# Mutating a nanobody against a bacterial hemerythrin domain

The target is a bacterial hemerythrin domain-containing protein. Its binding site is largely helical, with charged side chains beside a hydrophobic patch and loop residues contributed by both ends of the chain.

Target sequence: MKRERYLRDLSSEHHQALGLAREISTRVAEAVNFPALCDRVRSVFTTELTPHFVFEEQVILPELARLGESELVARTLKEHRQLRELVARLDENSALDEFAQLLKAHVRFEERTLFAVCQERFDAQAIAAIEKRSTQN

Starting nanobody sequence: QVQLQESGGGLVQAGGSLRLSCAVSGITFSNYSMYWYRQAPGKQRELVAIIYTFGGTFYADSAKGRFTISRDNTKNTVYLQMDNLKPEDTAVYYCNARRYGGNYWGQGTQVTVSS

Folding the sequences together gives this model.
Amino acid sequence: MKRERYLRDLSSEHHQALGLAREISTRVAEAVNFPALCDRVRSVFTTELTPHFVFEEQVILPELARLGESELVARTLKEHRQLRELVARLDENSALDEFAQLLKAHVRFEERTLFAVCQERFDAQAIAAIEKRSTQN
Amino acid sequence: QVQLQESGGGLVQAGGSLRLSCAVSGITFSNYSMYWYRQAPGKQRELVAIIYTFGGTFYADSAKGRFTISRDNTKNTVYLQMDNLKPEDTAVYYCNARRYGGNYWGQGTQVTVSS
């Protein structure tokens, strides 16, 4: 089963996020230009990941919660919080590597588990409501 | 050849309105999420708004309640309606089209809001 239209943009963003995680891991291993990498990760987080998390939190997760998927919702929110906390302290030892590892694991969880449940559980009415939603930070 | 052309910028007094347009050619427009960014002199480029392929939207905090993003897939055009403009909205505004395997930018249109 492949992504439905309402998840397709989010899955495209997941692919970009995996690219960022790989870039971080490579550059951390090279131990070069650490401050510039931190600045780049903060910029991508603010401009690309934050809108992604906000859409999930304000649109996707409330529908899953209404359907009783409270454990998936709680895990998603926890991992979003952890990623936000890591971004806030990227200057500390290991935080970049921890961020890359968690981001990769989180994307895999969303693609393999969270989105599969969305596609199984969401009906046409829920999808139509999702397509009309406006989000904000 | 992919082309994104912004228009509708200009000089406006604070409290006024502008409507930006970005006409897109060379891609299947309906498959791309459309973004508006802005960049003021000496500042980092910042996200303003997103409209996804399915119609959902996102607004940055600075745009909340004042700006509205929309798209017309029959005209291959994304719009940014900007109301109640403030001097801090002065910037070059860029449209951006994204999907996996494609990321294209316009050249920008200047918006200047006088106090």

All structures and binding effects described here come from computation, not experiment. Residues are numbered sequentially along each chain, without an antibody numbering scheme.

At the outset, the nanobody's CDR2 loop lies against target residues D9, P51, V54, F55 and the C-terminal tail, while CDR3 reaches target S12, H15 and E48. Each design makes one mutation in the current lead, initially the starting nanobody, and is compared with that lead.

## Design 1: Y100K

In CDR3, Y100 rests against target H15, and its backbone hydrogen-bonds to target S12. Substituting lysine is expected to reduce affinity sharply. The variant cannot be placed reliably on the target, perhaps because a flexible, charged chain is a poor substitute for a flat ring.

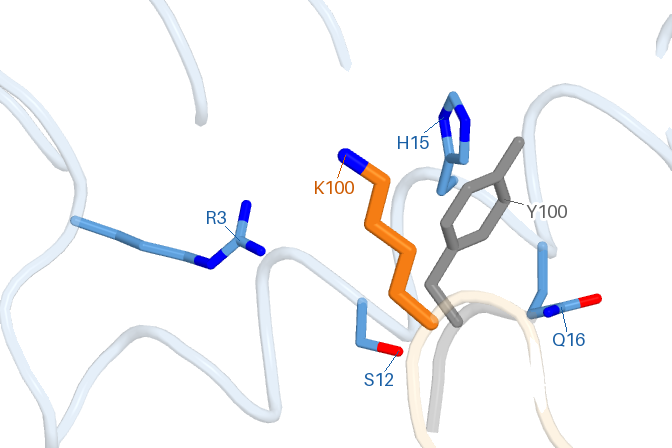
Y100K overlaid on the earlier pose near target S12 and H15, with the old side chain gray, the new one orange and target residues blue. Here and below, any dashes link polar atoms that lie close in one sampled model; the description keeps to bonds found in a majority of the models.

## Design 2: Y35W

Y35, in CDR1, only grazes target E13. Tryptophan here is expected to enhance affinity, and this design becomes the current lead. W35 lies against target E48, and framework residue L47 gains contact with target T47, although binder S33 loses its hydrogen bond to target D9. The larger ring probably fills space that tyrosine leaves open.

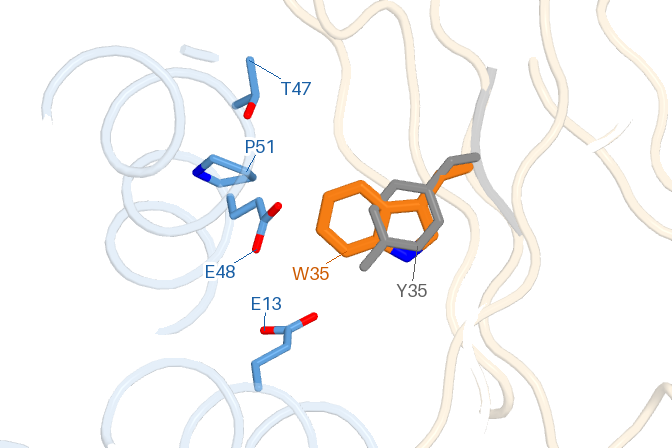
Y35W with target E13, T47, E48 and P51.

## Design 3: Y59P

The backbone of CDR2 residue Y59 forms hydrogen bonds with the backbone of target T135 and N137. With proline, a large drop in affinity is expected, and no dependable binding pose emerges. Proline lacks an amide hydrogen and restricts the backbone, so it plausibly disrupts this pairing.

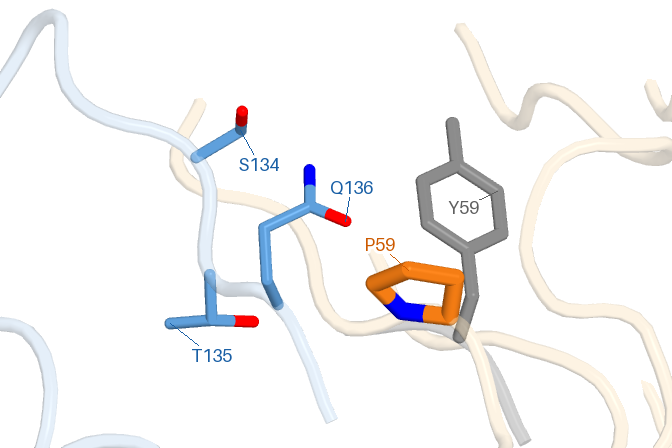
Y59P with target S134, T135 and Q136.

## Design 4: S33H

In the current lead, CDR1 residue S33 makes only marginal contact with target D9. Histidine is expected to reduce affinity greatly. The variant's position on the target is uncertain, but a bulky ring may crowd a space that suits serine.

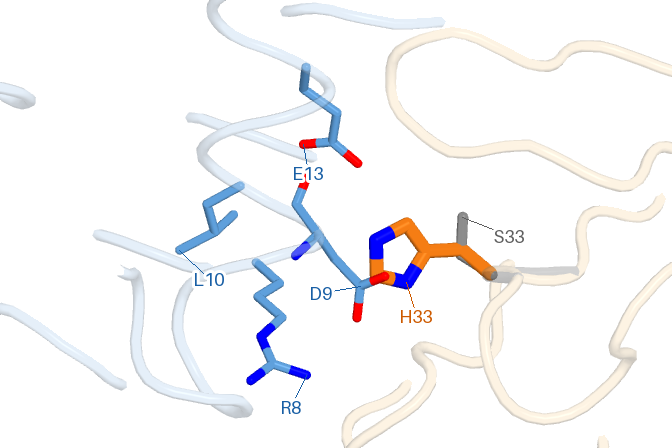
S33H overlaid on the earlier pose, with target R8, D9, L10 and E13.

## Design 5: Y100K

Lysine is now tried alongside W35. In this background, Y100 lies against target S12 and H15 and keeps its backbone hydrogen bond to S12. Once again, the mutation is expected to reduce affinity severely. K100 retains the hydrogen bond and the H15 contact but no longer nestles against S12. That small difference does not fully explain so large an effect.

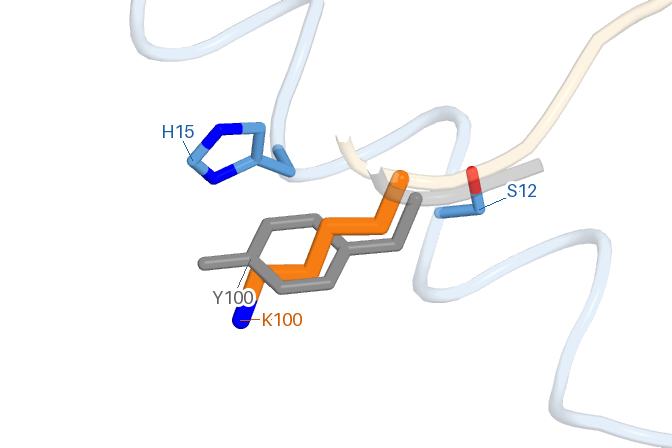
Y100K with target S12 and H15.

## Design 6: S33K

Lysine replaces the binder serine at the edge of target D9. Affinity is expected to fall steeply, and the complex has no well-defined arrangement. Although a positive charge might seem suited to acidic D9 and E13, the histidine and lysine results together suggest that room is limited here.

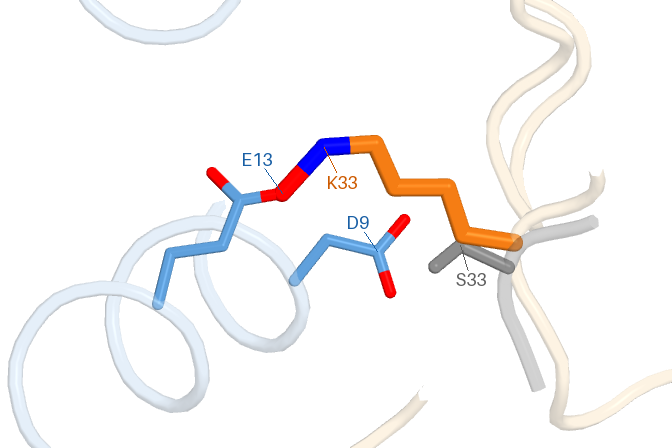
S33K with target D9 and E13.

## Design 7: F58L

F58, in CDR2, spans target P51 and V54 and the tail residues T135, Q136 and N137. The change to leucine is expected to reduce affinity markedly, and it leaves the binding mode unresolved. Leucine is still hydrophobic, but it probably lacks the breadth to cover both helix and tail.

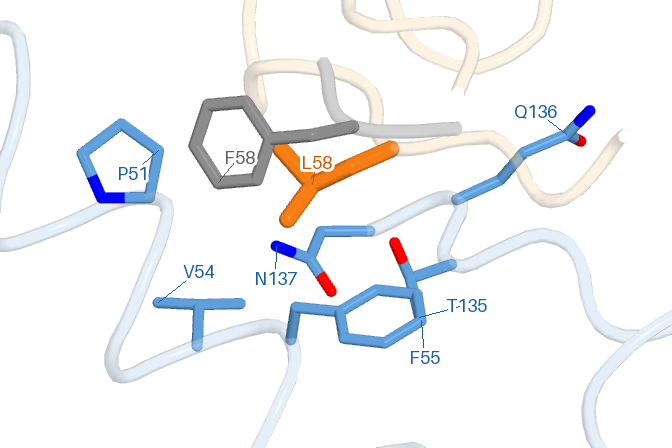
F58L with target P51, V54, F55, T135, Q136 and N137.

## Design 8: R99L

CDR3 residue R99 brushes target S12 and Q16. Leucine is expected to leave affinity essentially unchanged, so the current lead stays. L99 makes only faint contact with S12, and the arginine's charge appears to contribute little.

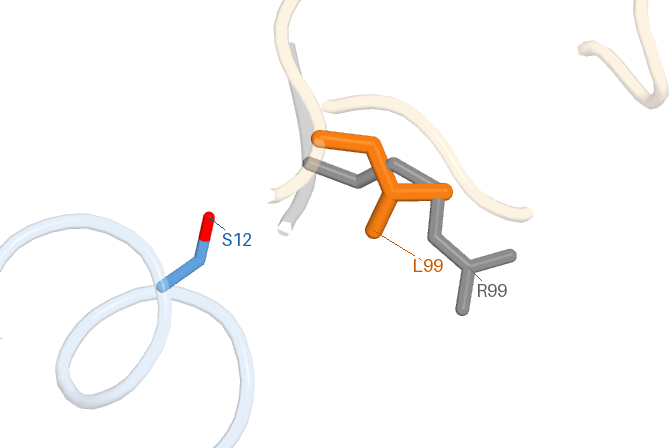
R99L with target S12.

## Design 9: Y100W

Tryptophan offers a larger aromatic ring where binder Y100 meets target S12 and H15. A pronounced reduction in affinity is expected. No trustworthy pose is found, but the result suggests that aromatic character is not enough and that the ring must also have a suitable size and shape.

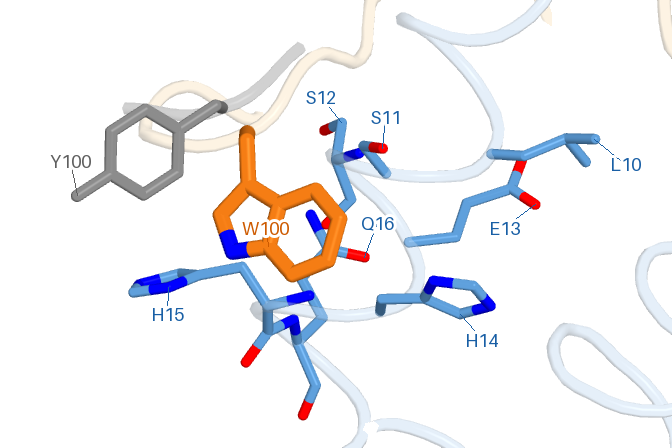
Y100W overlaid on the earlier pose, with target residues L10 through Q16.

## Design 10: Y52G

Y52, in CDR2, sits against target D9 and F55. Removing its side chain is expected to reduce affinity substantially, and the variant has no convincing placement. Glycine likely leaves a gap between these target residues and may also loosen the loop.

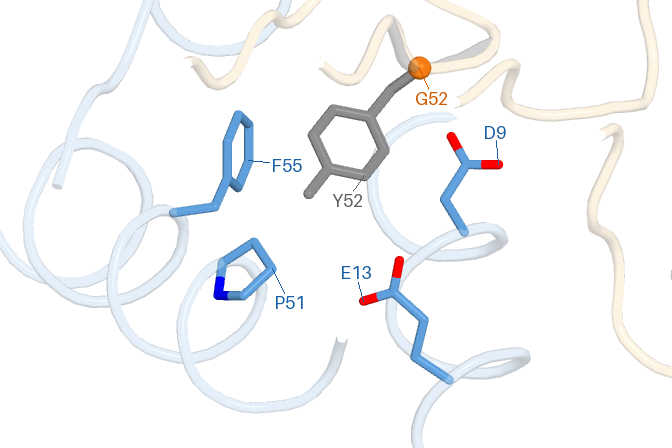
Y52G overlaid on the earlier pose, with target D9, E13, P51 and F55.

## Design 11: R99G

Glycine replaces binder R99, which only skims target S12 and Q16. This mutation is expected to enhance affinity and joins Y35W in the current lead.

G99 remains at the fringe of the interface, and the contacts change elsewhere. Binder Y100 gains contact with target S11 while losing its backbone hydrogen bond to S12, and framework Y37 hydrogen-bonds to the backbone of target T47. Because leucine also removes the charge yet makes no clear difference, the benefit may come from glycine's small size or flexibility, which could let CDR3 settle differently.

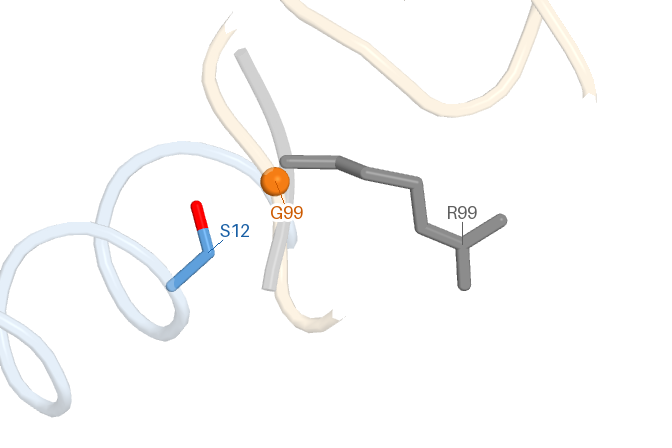
R99G with target S12.

## Design 12: Y100N

In the current lead, binder Y100 rests on target S11 and S12. Asparagine is expected to reduce affinity. N100 hydrogen-bonds to S12 but gives up the ring's close contacts, apparently a poor exchange. Taken with lysine and tryptophan, this points to a surface that tyrosine's shape fits particularly well.

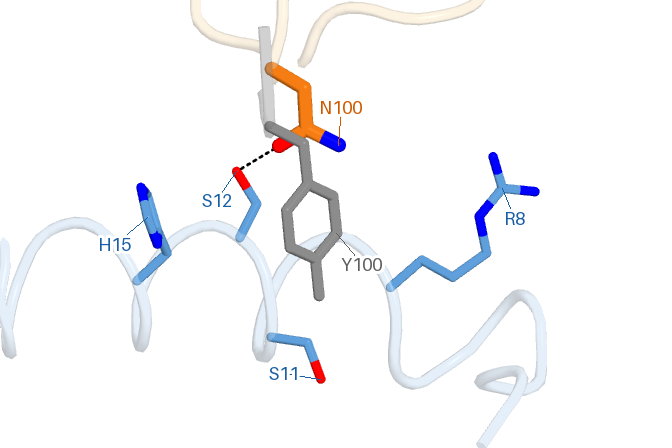
Y100N with target R8, S11, S12 and H15.

## Design 13: R98I

CDR3 residue R98 lies against target E48 and forms a salt bridge with it. With isoleucine, a major loss of affinity is expected. I98 merely grazes target Q16, and binder Y100 loses its close fit to S11 and S12 despite regaining its backbone hydrogen bond. Unlike its neighbor at position 99, this arginine has an acidic partner, and the pairing probably helps hold the loop in place.

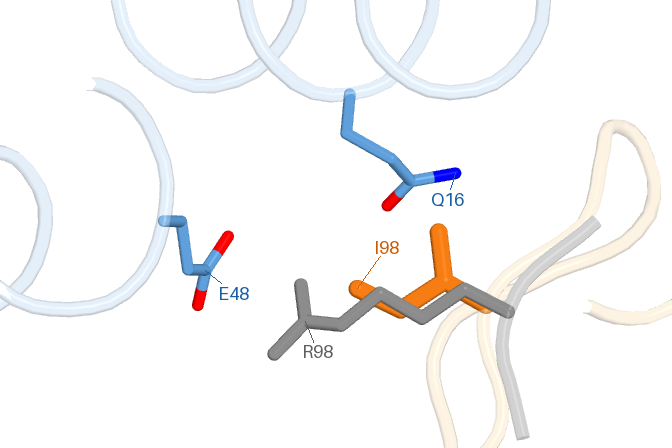
R98I with target Q16 and E48.

## Design 14: G102N

G102, also in CDR3, has only slight contact with target Q16. Introducing asparagine is expected to reduce affinity strongly. N102 adds no substantial contact, while binder Y100 again loses its fit against target S11 and S12. The effect is probably indirect, as glycine may permit a loop shape that positions the tyrosine.

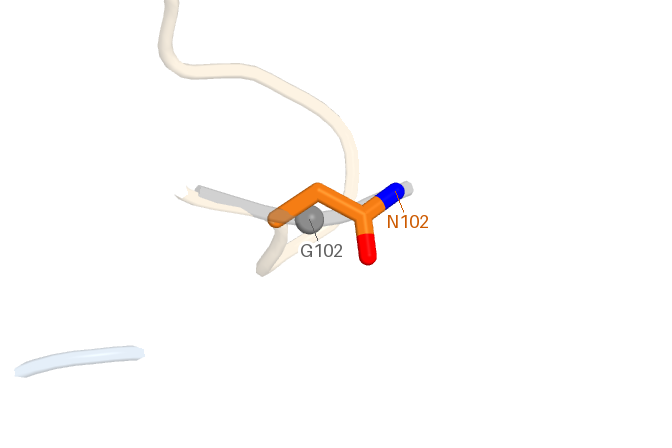
G102N, with no target residue near enough to be drawn.

## Design 15: G56F

G56, in CDR2, lies just within reach of target E131 and R133. Phenylalanine is expected to enhance affinity greatly, making this design the current lead.

F56 contacts target V54, F55, V59, S134 and N137, and its backbone hydrogen-bonds to S134. Nearby, binder Y52 now touches and hydrogen-bonds to target E13, and binder F54 reaches target I130. Binder W35 and L47 lose contact with target P51, and the hydrogen bond from binder Y37 to target T47 disappears. Covering a hydrophobic patch that glycine cannot fill likely outweighs these losses.

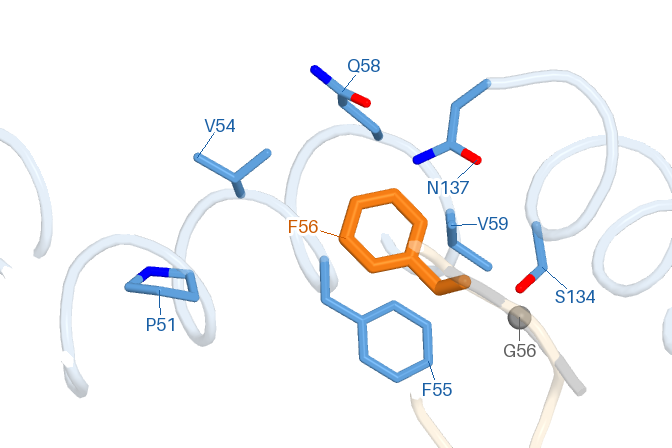
G56F with target P51, V54, F55, Q58, V59, S134 and N137.

## The final design: Y35W, R99G and G56F

The best design overall carries these three mutations. Its interface is modelled with confidence, and it is expected to have much higher affinity than the starting nanobody.

Final nanobody sequence: QVQLQESGGGLVQAGGSLRLSCAVSGITFSNYSMWWYRQAPGKQRELVAIIYTFGFTFYADSAKGRFTISRDNTKNTVYLQMDNLKPEDTAVYYCNARGYGGNYWGQGTQVTVSS

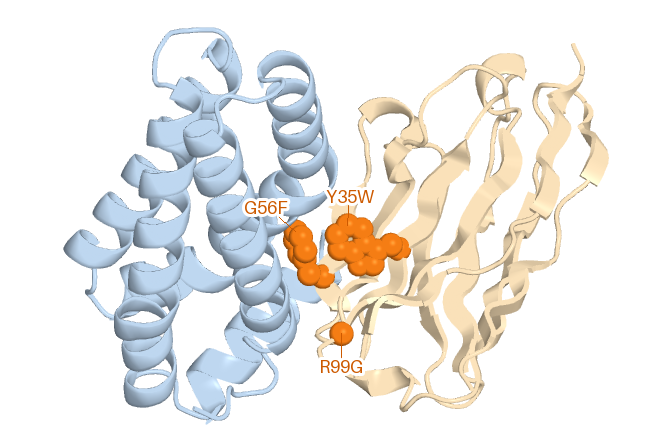
The final complex, with the target pale blue, the binder pale orange and side chains that differ from the start shown as orange spheres.

## What the target wants from a binder

The predictions favor an aromatic CDR2 spread over the target's hydrophobic patch. Binder F56 covers target V54, F55 and V59, binder F58 covers T50, P51 and V54, and binder Y52 links F55 to acidic D9 and E13. Binder T53 hydrogen-bonds to target D9 and binder F54 reaches R5, Y6 and I130, although neither position is tested by mutation.

Around this core, the predictions favor tryptophan at binder position 35 and arginine at 98, both against target E48, and tyrosine at 100 against target S11 and S12. Small residues are preferred at 33, 99 and 102, where the glycines may help CDR3 present its contact residues.

The changes to avoid, on these predictions, are shrinking the aromatics at 52 or 58, putting proline at 59, adding bulk at 33 or 102, removing the salt bridge at 98, and replacing Y100 with lysine, tryptophan or asparagine.